Side-chain edits in a nanobody directed at a DUF2442 protein

The target was a DUF2442 domain-containing protein from Phycisphaerae, possibly represented here by just one of its domains. Its site combined a loop and helix bearing A37, R38, P40, W41 and K43, a strand running from D67 to S71, and a later segment around T79 and Y81. All structures and binding effects described here were computed, and none was measured.

Target sequence: MKSSKRGQNTSDLEVTNISQHGFWLWLNGTEYFLPFARFPWFKDATIAEITDVELLHGHHLHWPRLDVDLSAEMLQDPTKYPLVSK

Starting nanobody sequence: QVQLQESGGGSVQAGGSLRLSCVASGSGFRVDVMDWYRQAPGKQRELVAGITRDGTTVYGDFVKGRFTISRDNAKNTVYLQMDSLKPEDTAVYYCAAIVKGSSGSLYQYWGHGTQVTVSS

The predicted pose of the binder on its target:
């Protein structure tokens, strides 16, 4: 049902699925896959740790229990880790 | 801070092979992911292959089994074995290293690149 998925808190940012190969993240109307092969810091994490994520400043993802920070831009181009050149 | 030094590039005829190496150096760090990227003139940089500390690999779709990435964690070195090379593989190949800092931020360090030229 469409209306059950439109709550602003639940539709803006949510981990939607976890598998042995990675997890899916819903962010602002788009679903992204984060493979453990590219994001190894999540591989041995618990469900509680992976699902405990917050969006800061509209474009910064923070996992407080894992101490991992990703930019939302990185989800659109997983070949970039945008914080440091050299 | 991490410094990366590539080697092994050069010229080769189509169908040939090359092996690239990249050594990561610096103090007090653990490299979580090591990658090879490539960029041809006028094209966007693209991931060739990546490997985690435990040996889990990914490859760009264009590789089609022709390249193999490996790493030696004791030497902080990543290798790219390139077989069955094609002229379209001509590019500058860049090593990248990804490190999680103490604040949880991910840092990506780049090498200077090594030229690979495949002639028909």
């Amino acid at each position: 049902m469409k209306s059950s998925k439109r709550g602003q808190n639940t539709s803006d940012l949510e981990v939607t699925n976890i598998s042995q190969h990675g997890f899916w993240l819903w962010l602002n109307g788009t679903e992204y896959f984060l493979p453990f092969a590219r994001f190894p810091w999540f591989k041995d994490a618990t469900i509680a740790e992976i699902t405990d994520v917050e969006l800061l400043h509209g474009h910064h993802l923070h996992w407080p229990r894992l101490d991992v920070d990703l930019s939302a831009e990185m989800l659109q181009d997983p070949t970039k880790y945008p914080l440091v050149s050299k | 801070q991490v410094q990366l030094q590539e080697s092994g590039g050069g010229s080769v005829q189509a169908g040939g092979s090359l092996r690239l190496s990249c050594v990561a150096s610096g103090s007090g760090f653990r490299v979580d992911v090591m990658d090879w990227y490539r960029q041809a003139p006028g094209k966007q940089r693209e991931l060739v292959a990546g490997i985690t500390r435990d040996g889990t690999t990914v490859y760009g779709d264009f590789v089609k089994g022709r390249f193999t990435i490996s790493r030696d964690n004791a030497k902080n070195t990543v290798y790219l074995q390139m077989d069955s090379l094609k002229p379209e593989d001509t590019a500058v190949y860049y090593c990248a290293a990804i490190v999680k800092g103490s604040s949880g931020s991910l840092y990506q360090y780049w090498g200077h690149g090594t030229q690979v030229t495949v002639s028909s």

Residues were numbered sequentially along each chain, without an antibody numbering scheme. Every edit was made in the binder, and each mutant was compared with the working design, the best found up to that point.

1. G104N added a side chain to a CDR3 glycine whose backbone was hydrogen-bonded to that of target D69. The predicted verdict was strongly detrimental. The mutant could not be placed reliably on the target, perhaps because pairing with the strand required a backbone conformation or a close approach that favored glycine.

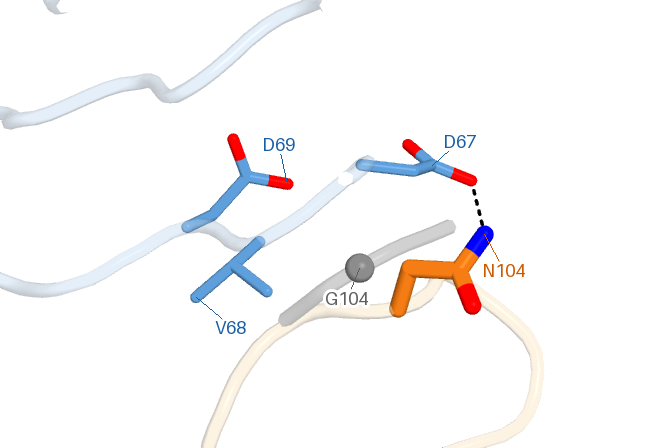
G104N near target D67, V68 and D69, with the old side chain in gray, the new one in orange and target residues in blue. In every panel, a dashed line is a polar contact in that particular model; a bond that most other predictions lack is treated as absent in the text.

2. L106P replaced a CDR3 leucine that rested against target W41 and L70. The edit was expected to make binding much weaker, and no dependable pose emerged. Proline restricts the backbone and lacks an amide hydrogen, either of which could have disturbed the loop beside the target strand.

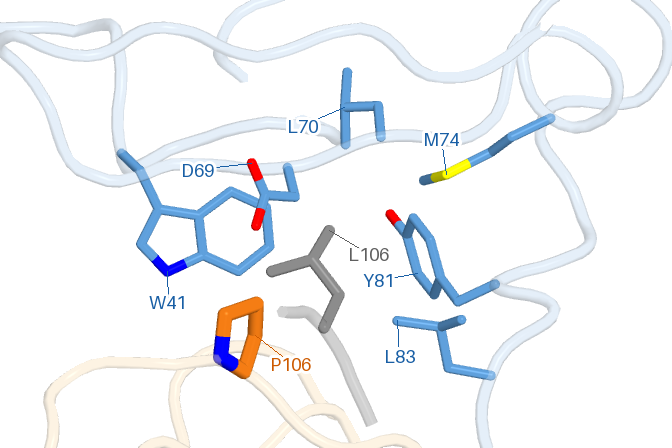
L106P, overlaid on the earlier design's pose, with target W41, D69, L70 and M74.

3. S103P altered a CDR3 serine that only grazed target D67 and D69. It made the nanobody a poorer predicted binder, with an uncertain pose. Since the serine offered little contact, the cost probably came from constraining the backbone next to G104.

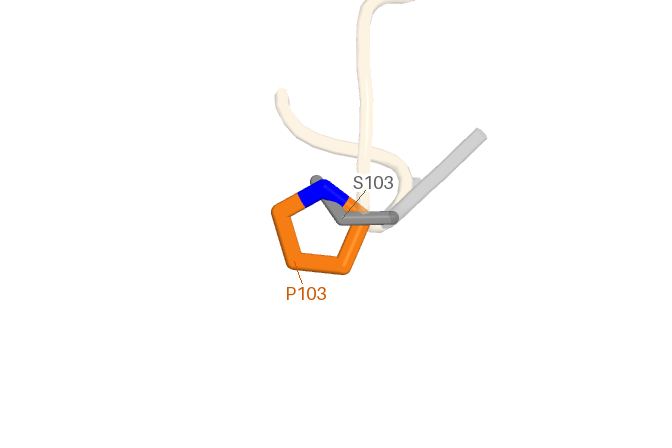
S103P, with no target residue near enough to be drawn.

4. L106Y put an aromatic ring in place of the leucine lying on target W41 and L70. Modelled binding moved sharply downward, and the complex was no longer well defined. The rigid ring was probably too large for the space the leucine had occupied.

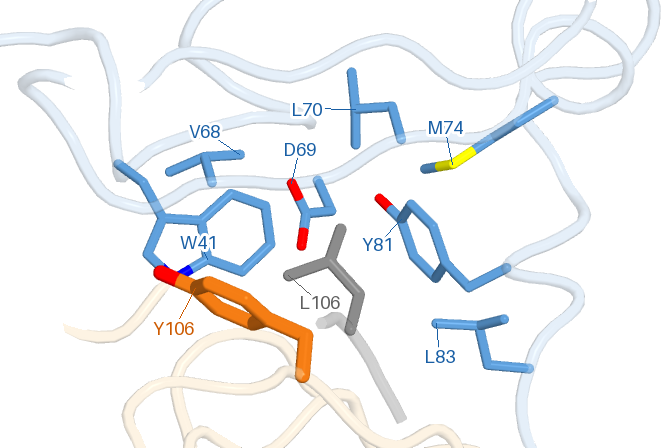
L106Y, overlaid on the earlier design's pose, with target W41, L70, M74 and Y81.

5. L106V shortened the same leucine, the neighbor of target W41 and L70. The edit was predicted to favor binding and entered the working design. Valine kept both partners, reached target M74 and formed a backbone hydrogen bond with the backbone of target D69. Being compact and branched at the beta carbon, it may have helped CDR3 lie along the strand. The pose also shifted: binder Y37 and W110 met target P82, while binder T52, T56 and V58 lost contacts with target P40, A37 and R38, respectively.

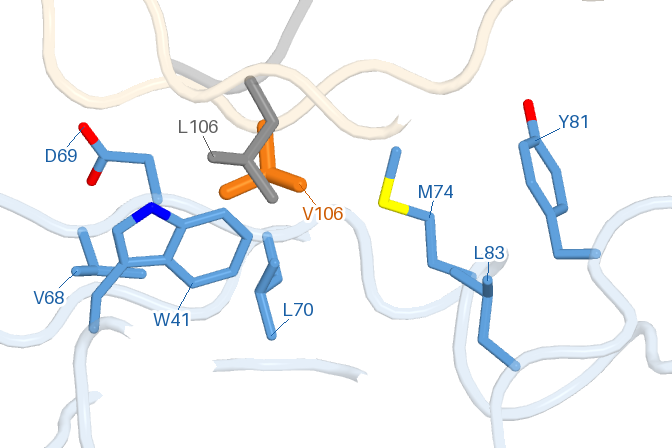
L106V with target W41, D69, L70 and M74.

6. S105M lengthened a CDR3 serine that made only glancing contact with target D69. The computed effect on binding was beneficial, and the edit was retained alongside L106V. Methionine lay against D69, suggesting that its long, flexible side chain covered strand surface that serine could not reach.

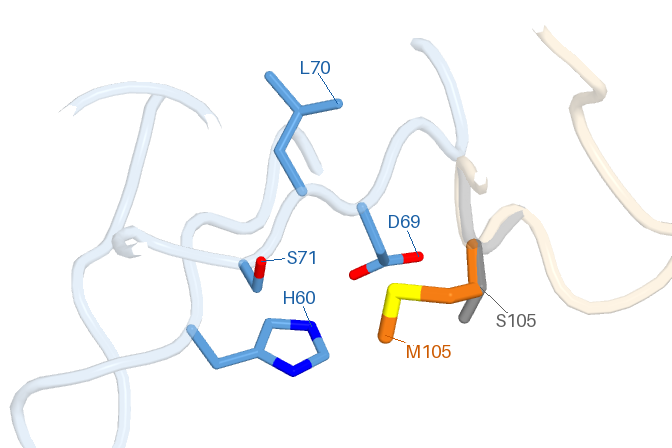
S105M with target H60, D69, L70 and S71.

7. V106Y replaced the valine that contacted target W41 and L70 and paired with the backbone of target D69. Binding was predicted to become much weaker, and the pose was unresolved. Tyrosine had now fared badly against both leucine and valine, consistent with limited room at this position.

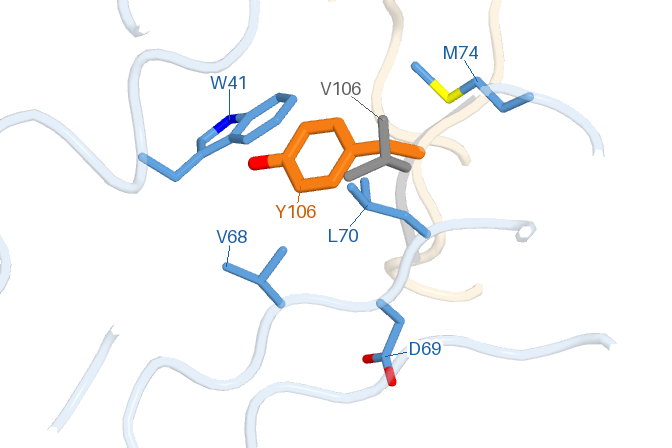
V106Y with target W41, V68, D69, L70 and M74.

8. D54Y changed a CDR2 aspartate that formed a salt bridge with target K43. The mutant was a far poorer binder in the model and had no trustworthy pose. Loss of the charge pair, added bulk or both could have been responsible.

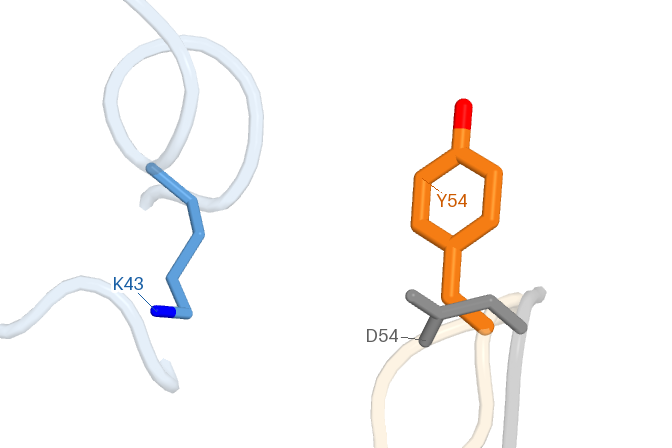
D54Y with target K43.

9. T57W enlarged a CDR2 threonine that had no persistent contact with the target. Predicted binding moved neither appreciably up nor down, so threonine was kept. In a shifted pose, the tryptophan met target S85 and K86, and binder Y37 hydrogen-bonded to target D77. However, Y37 left target P82 and binder I98 left target L83, so the gains and losses may have cancelled.

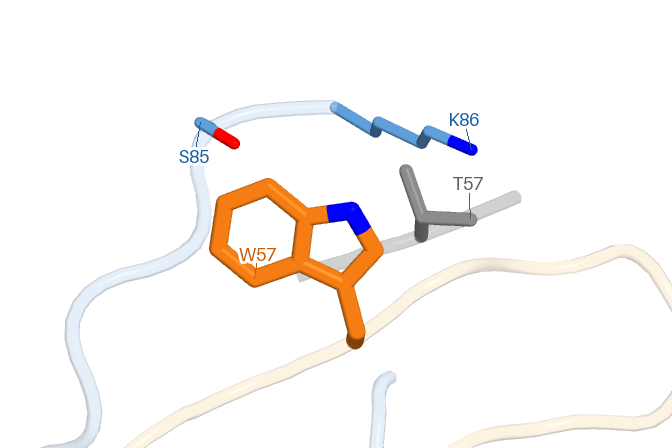
T57W with target S85 and K86.

10. D32Y replaced a CDR1 aspartate that both hydrogen-bonded to and lay against target W41. The edit strongly disfavored binding in the prediction, leaving no reliable placement. A short carboxylate can accept a hydrogen bond from tryptophan at close range, a geometry that the much longer tyrosine probably could not reproduce.

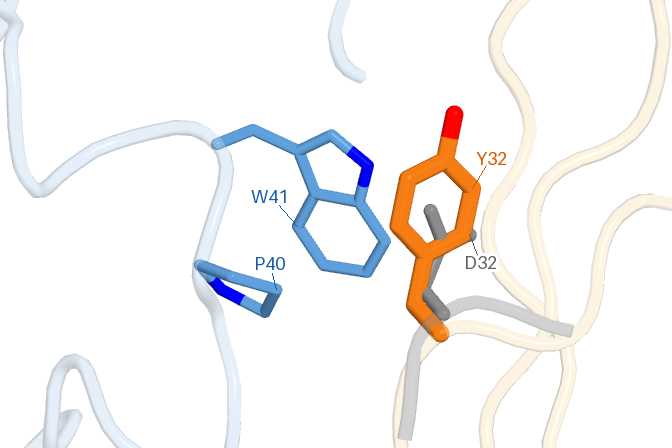
D32Y with target P40 and W41.

11. V33G removed a CDR1 side chain that by then sat against target R38 and P40. The modelled effect was severely detrimental, and the binder's position became uncertain. Glycine presumably left a gap over the target proline and may also have loosened the loop.

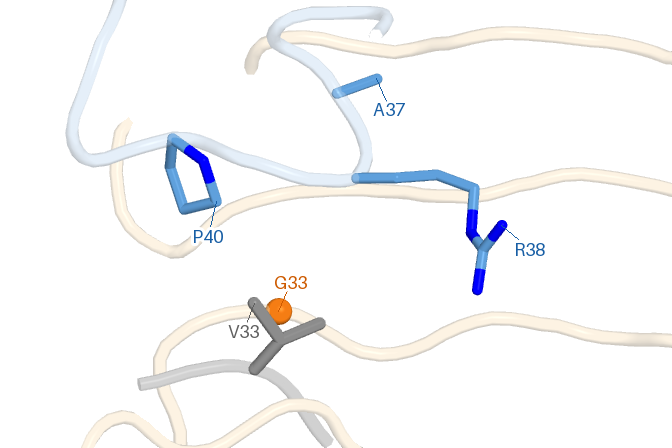
V33G with target A37, R38 and P40.

12. V106F substituted phenylalanine for the valine that touched target W41 and L70 and bonded to the backbone of target D69. Binding was expected to be much weaker, and no credible pose was found. Because phenylalanine lacks tyrosine's hydroxyl, the ring itself was the likely obstacle in both cases.

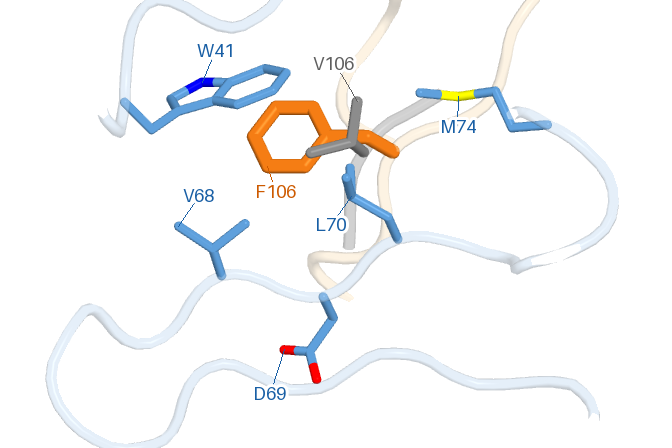
V106F with target W41, V68, D69, L70 and M74.

13. D35E added a methylene group to the CDR1 aspartate that formed a salt bridge with target R38. It made the nanobody a better predicted binder and joined S105M and L106V in the working design. The salt bridge survived while the pose shifted. Binder Q108 gained a hydrogen bond to target R38, binder M105 reached target S71, and binder Y37 traded target P82 for T79, although binder I98 lost target L83. The longer acid may have preserved the charge pair while letting neighboring residues settle more favorably.

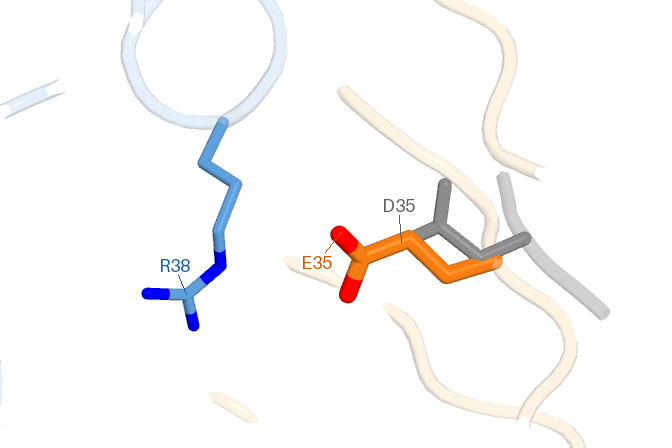
D35E with target R38.

14. Y109R placed a positive charge at a CDR3 position where tyrosine had no lasting target contact. Computed binding moved downward, and the edit was discarded. Arginine found no stable partner either, and binder M105 lost its contact with target S71. The contacts did not establish a cause, though an indirect effect on loop shape was possible.

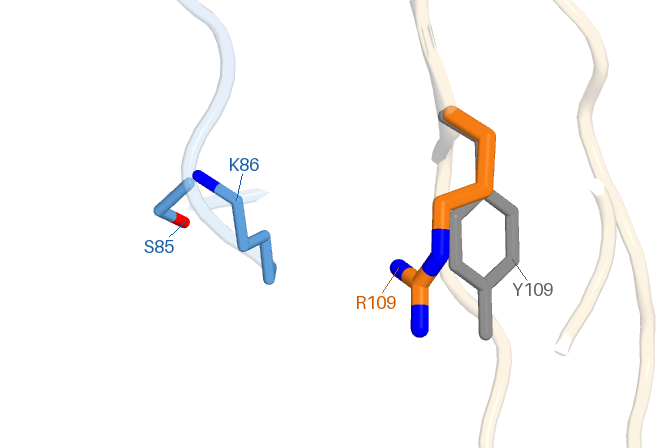
Y109R with target S85 and K86.

15. F29L exchanged a CDR1 phenylalanine, which made no sustained contact with the target, for leucine. The edit was essentially neutral for predicted binding and was not adopted. Leucine likewise stayed clear of the target, which probably explained the tolerance.

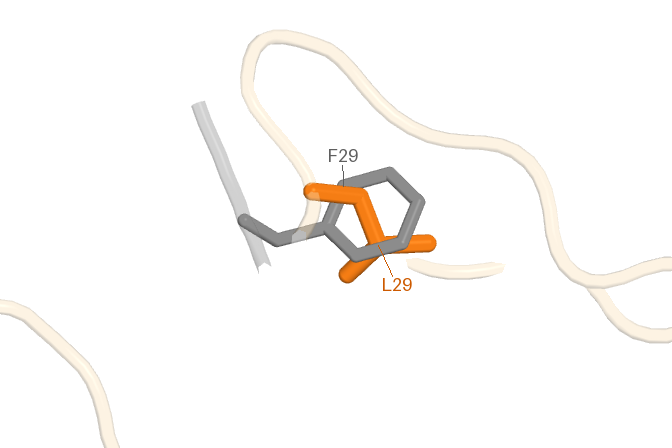
F29L, with no target residue near enough to be drawn.

16. V33K introduced a long, charged side chain in place of the valine resting on target R38 and P40. The prediction was for far poorer binding, without a settled pose. Lysine may have crowded the site or been repelled by R38. Together with the glycine mutant, this suggested a need for a compact nonpolar side chain.

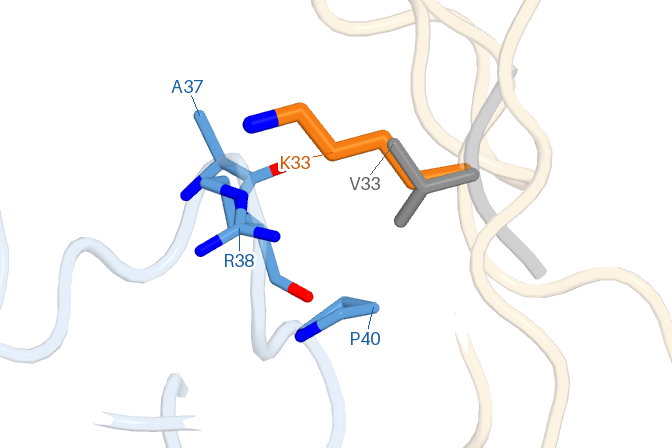
V33K, overlaid on the earlier design's pose, with target A37, R38 and P40.

The best design overall was D35E+S105M+L106V. Its predicted binding was far better than that of the starting nanobody, and its interface was modelled with confidence.

Final nanobody sequence: QVQLQESGGGSVQAGGSLRLSCVASGSGFRVDVMEWYRQAPGKQRELVAGITRDGTTVYGDFVKGRFTISRDNAKNTVYLQMDSLKPEDTAVYYCAAIVKGSSGMVYQYWGHGTQVTVSS

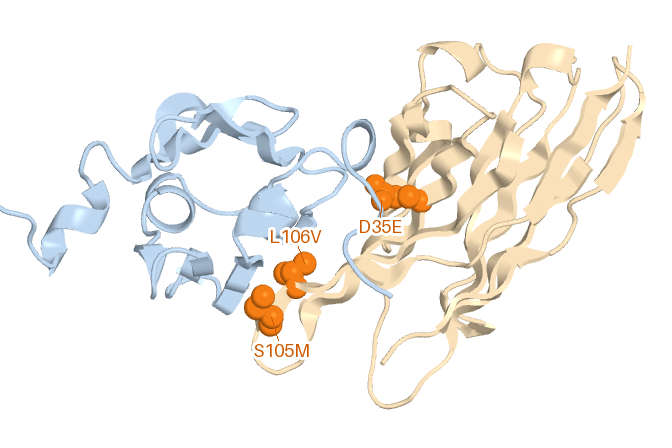
The whole final complex, with the target in pale blue, the binder in pale orange and side chains that differ from the start as orange spheres.

Taken together, the predictions favored a binder that enclosed target W41, paired with the strand at target D69 and offered an acid to target R38. In CDR3, this meant glycine at 104, methionine over serine at 105, and a small aliphatic residue at 106, with valine preferred to leucine. In CDR1, it meant a short hydrogen-bond acceptor at 32, a compact hydrophobe at 33, and glutamate over aspartate at 35. Binder I98 and K100 also lay against target W41, and binder Y37 and W110 against target P78, but these positions were not varied. Binder D54 and Y109 were better kept than replaced as tried, although neither held a steady contact in the final model, while the edits at 29 and 57 offered no clear gain. The predictions argued against proline at binder 103 or 106, asparagine at 104, glycine or lysine at 33, and aromatic rings at 32, 54 or 106.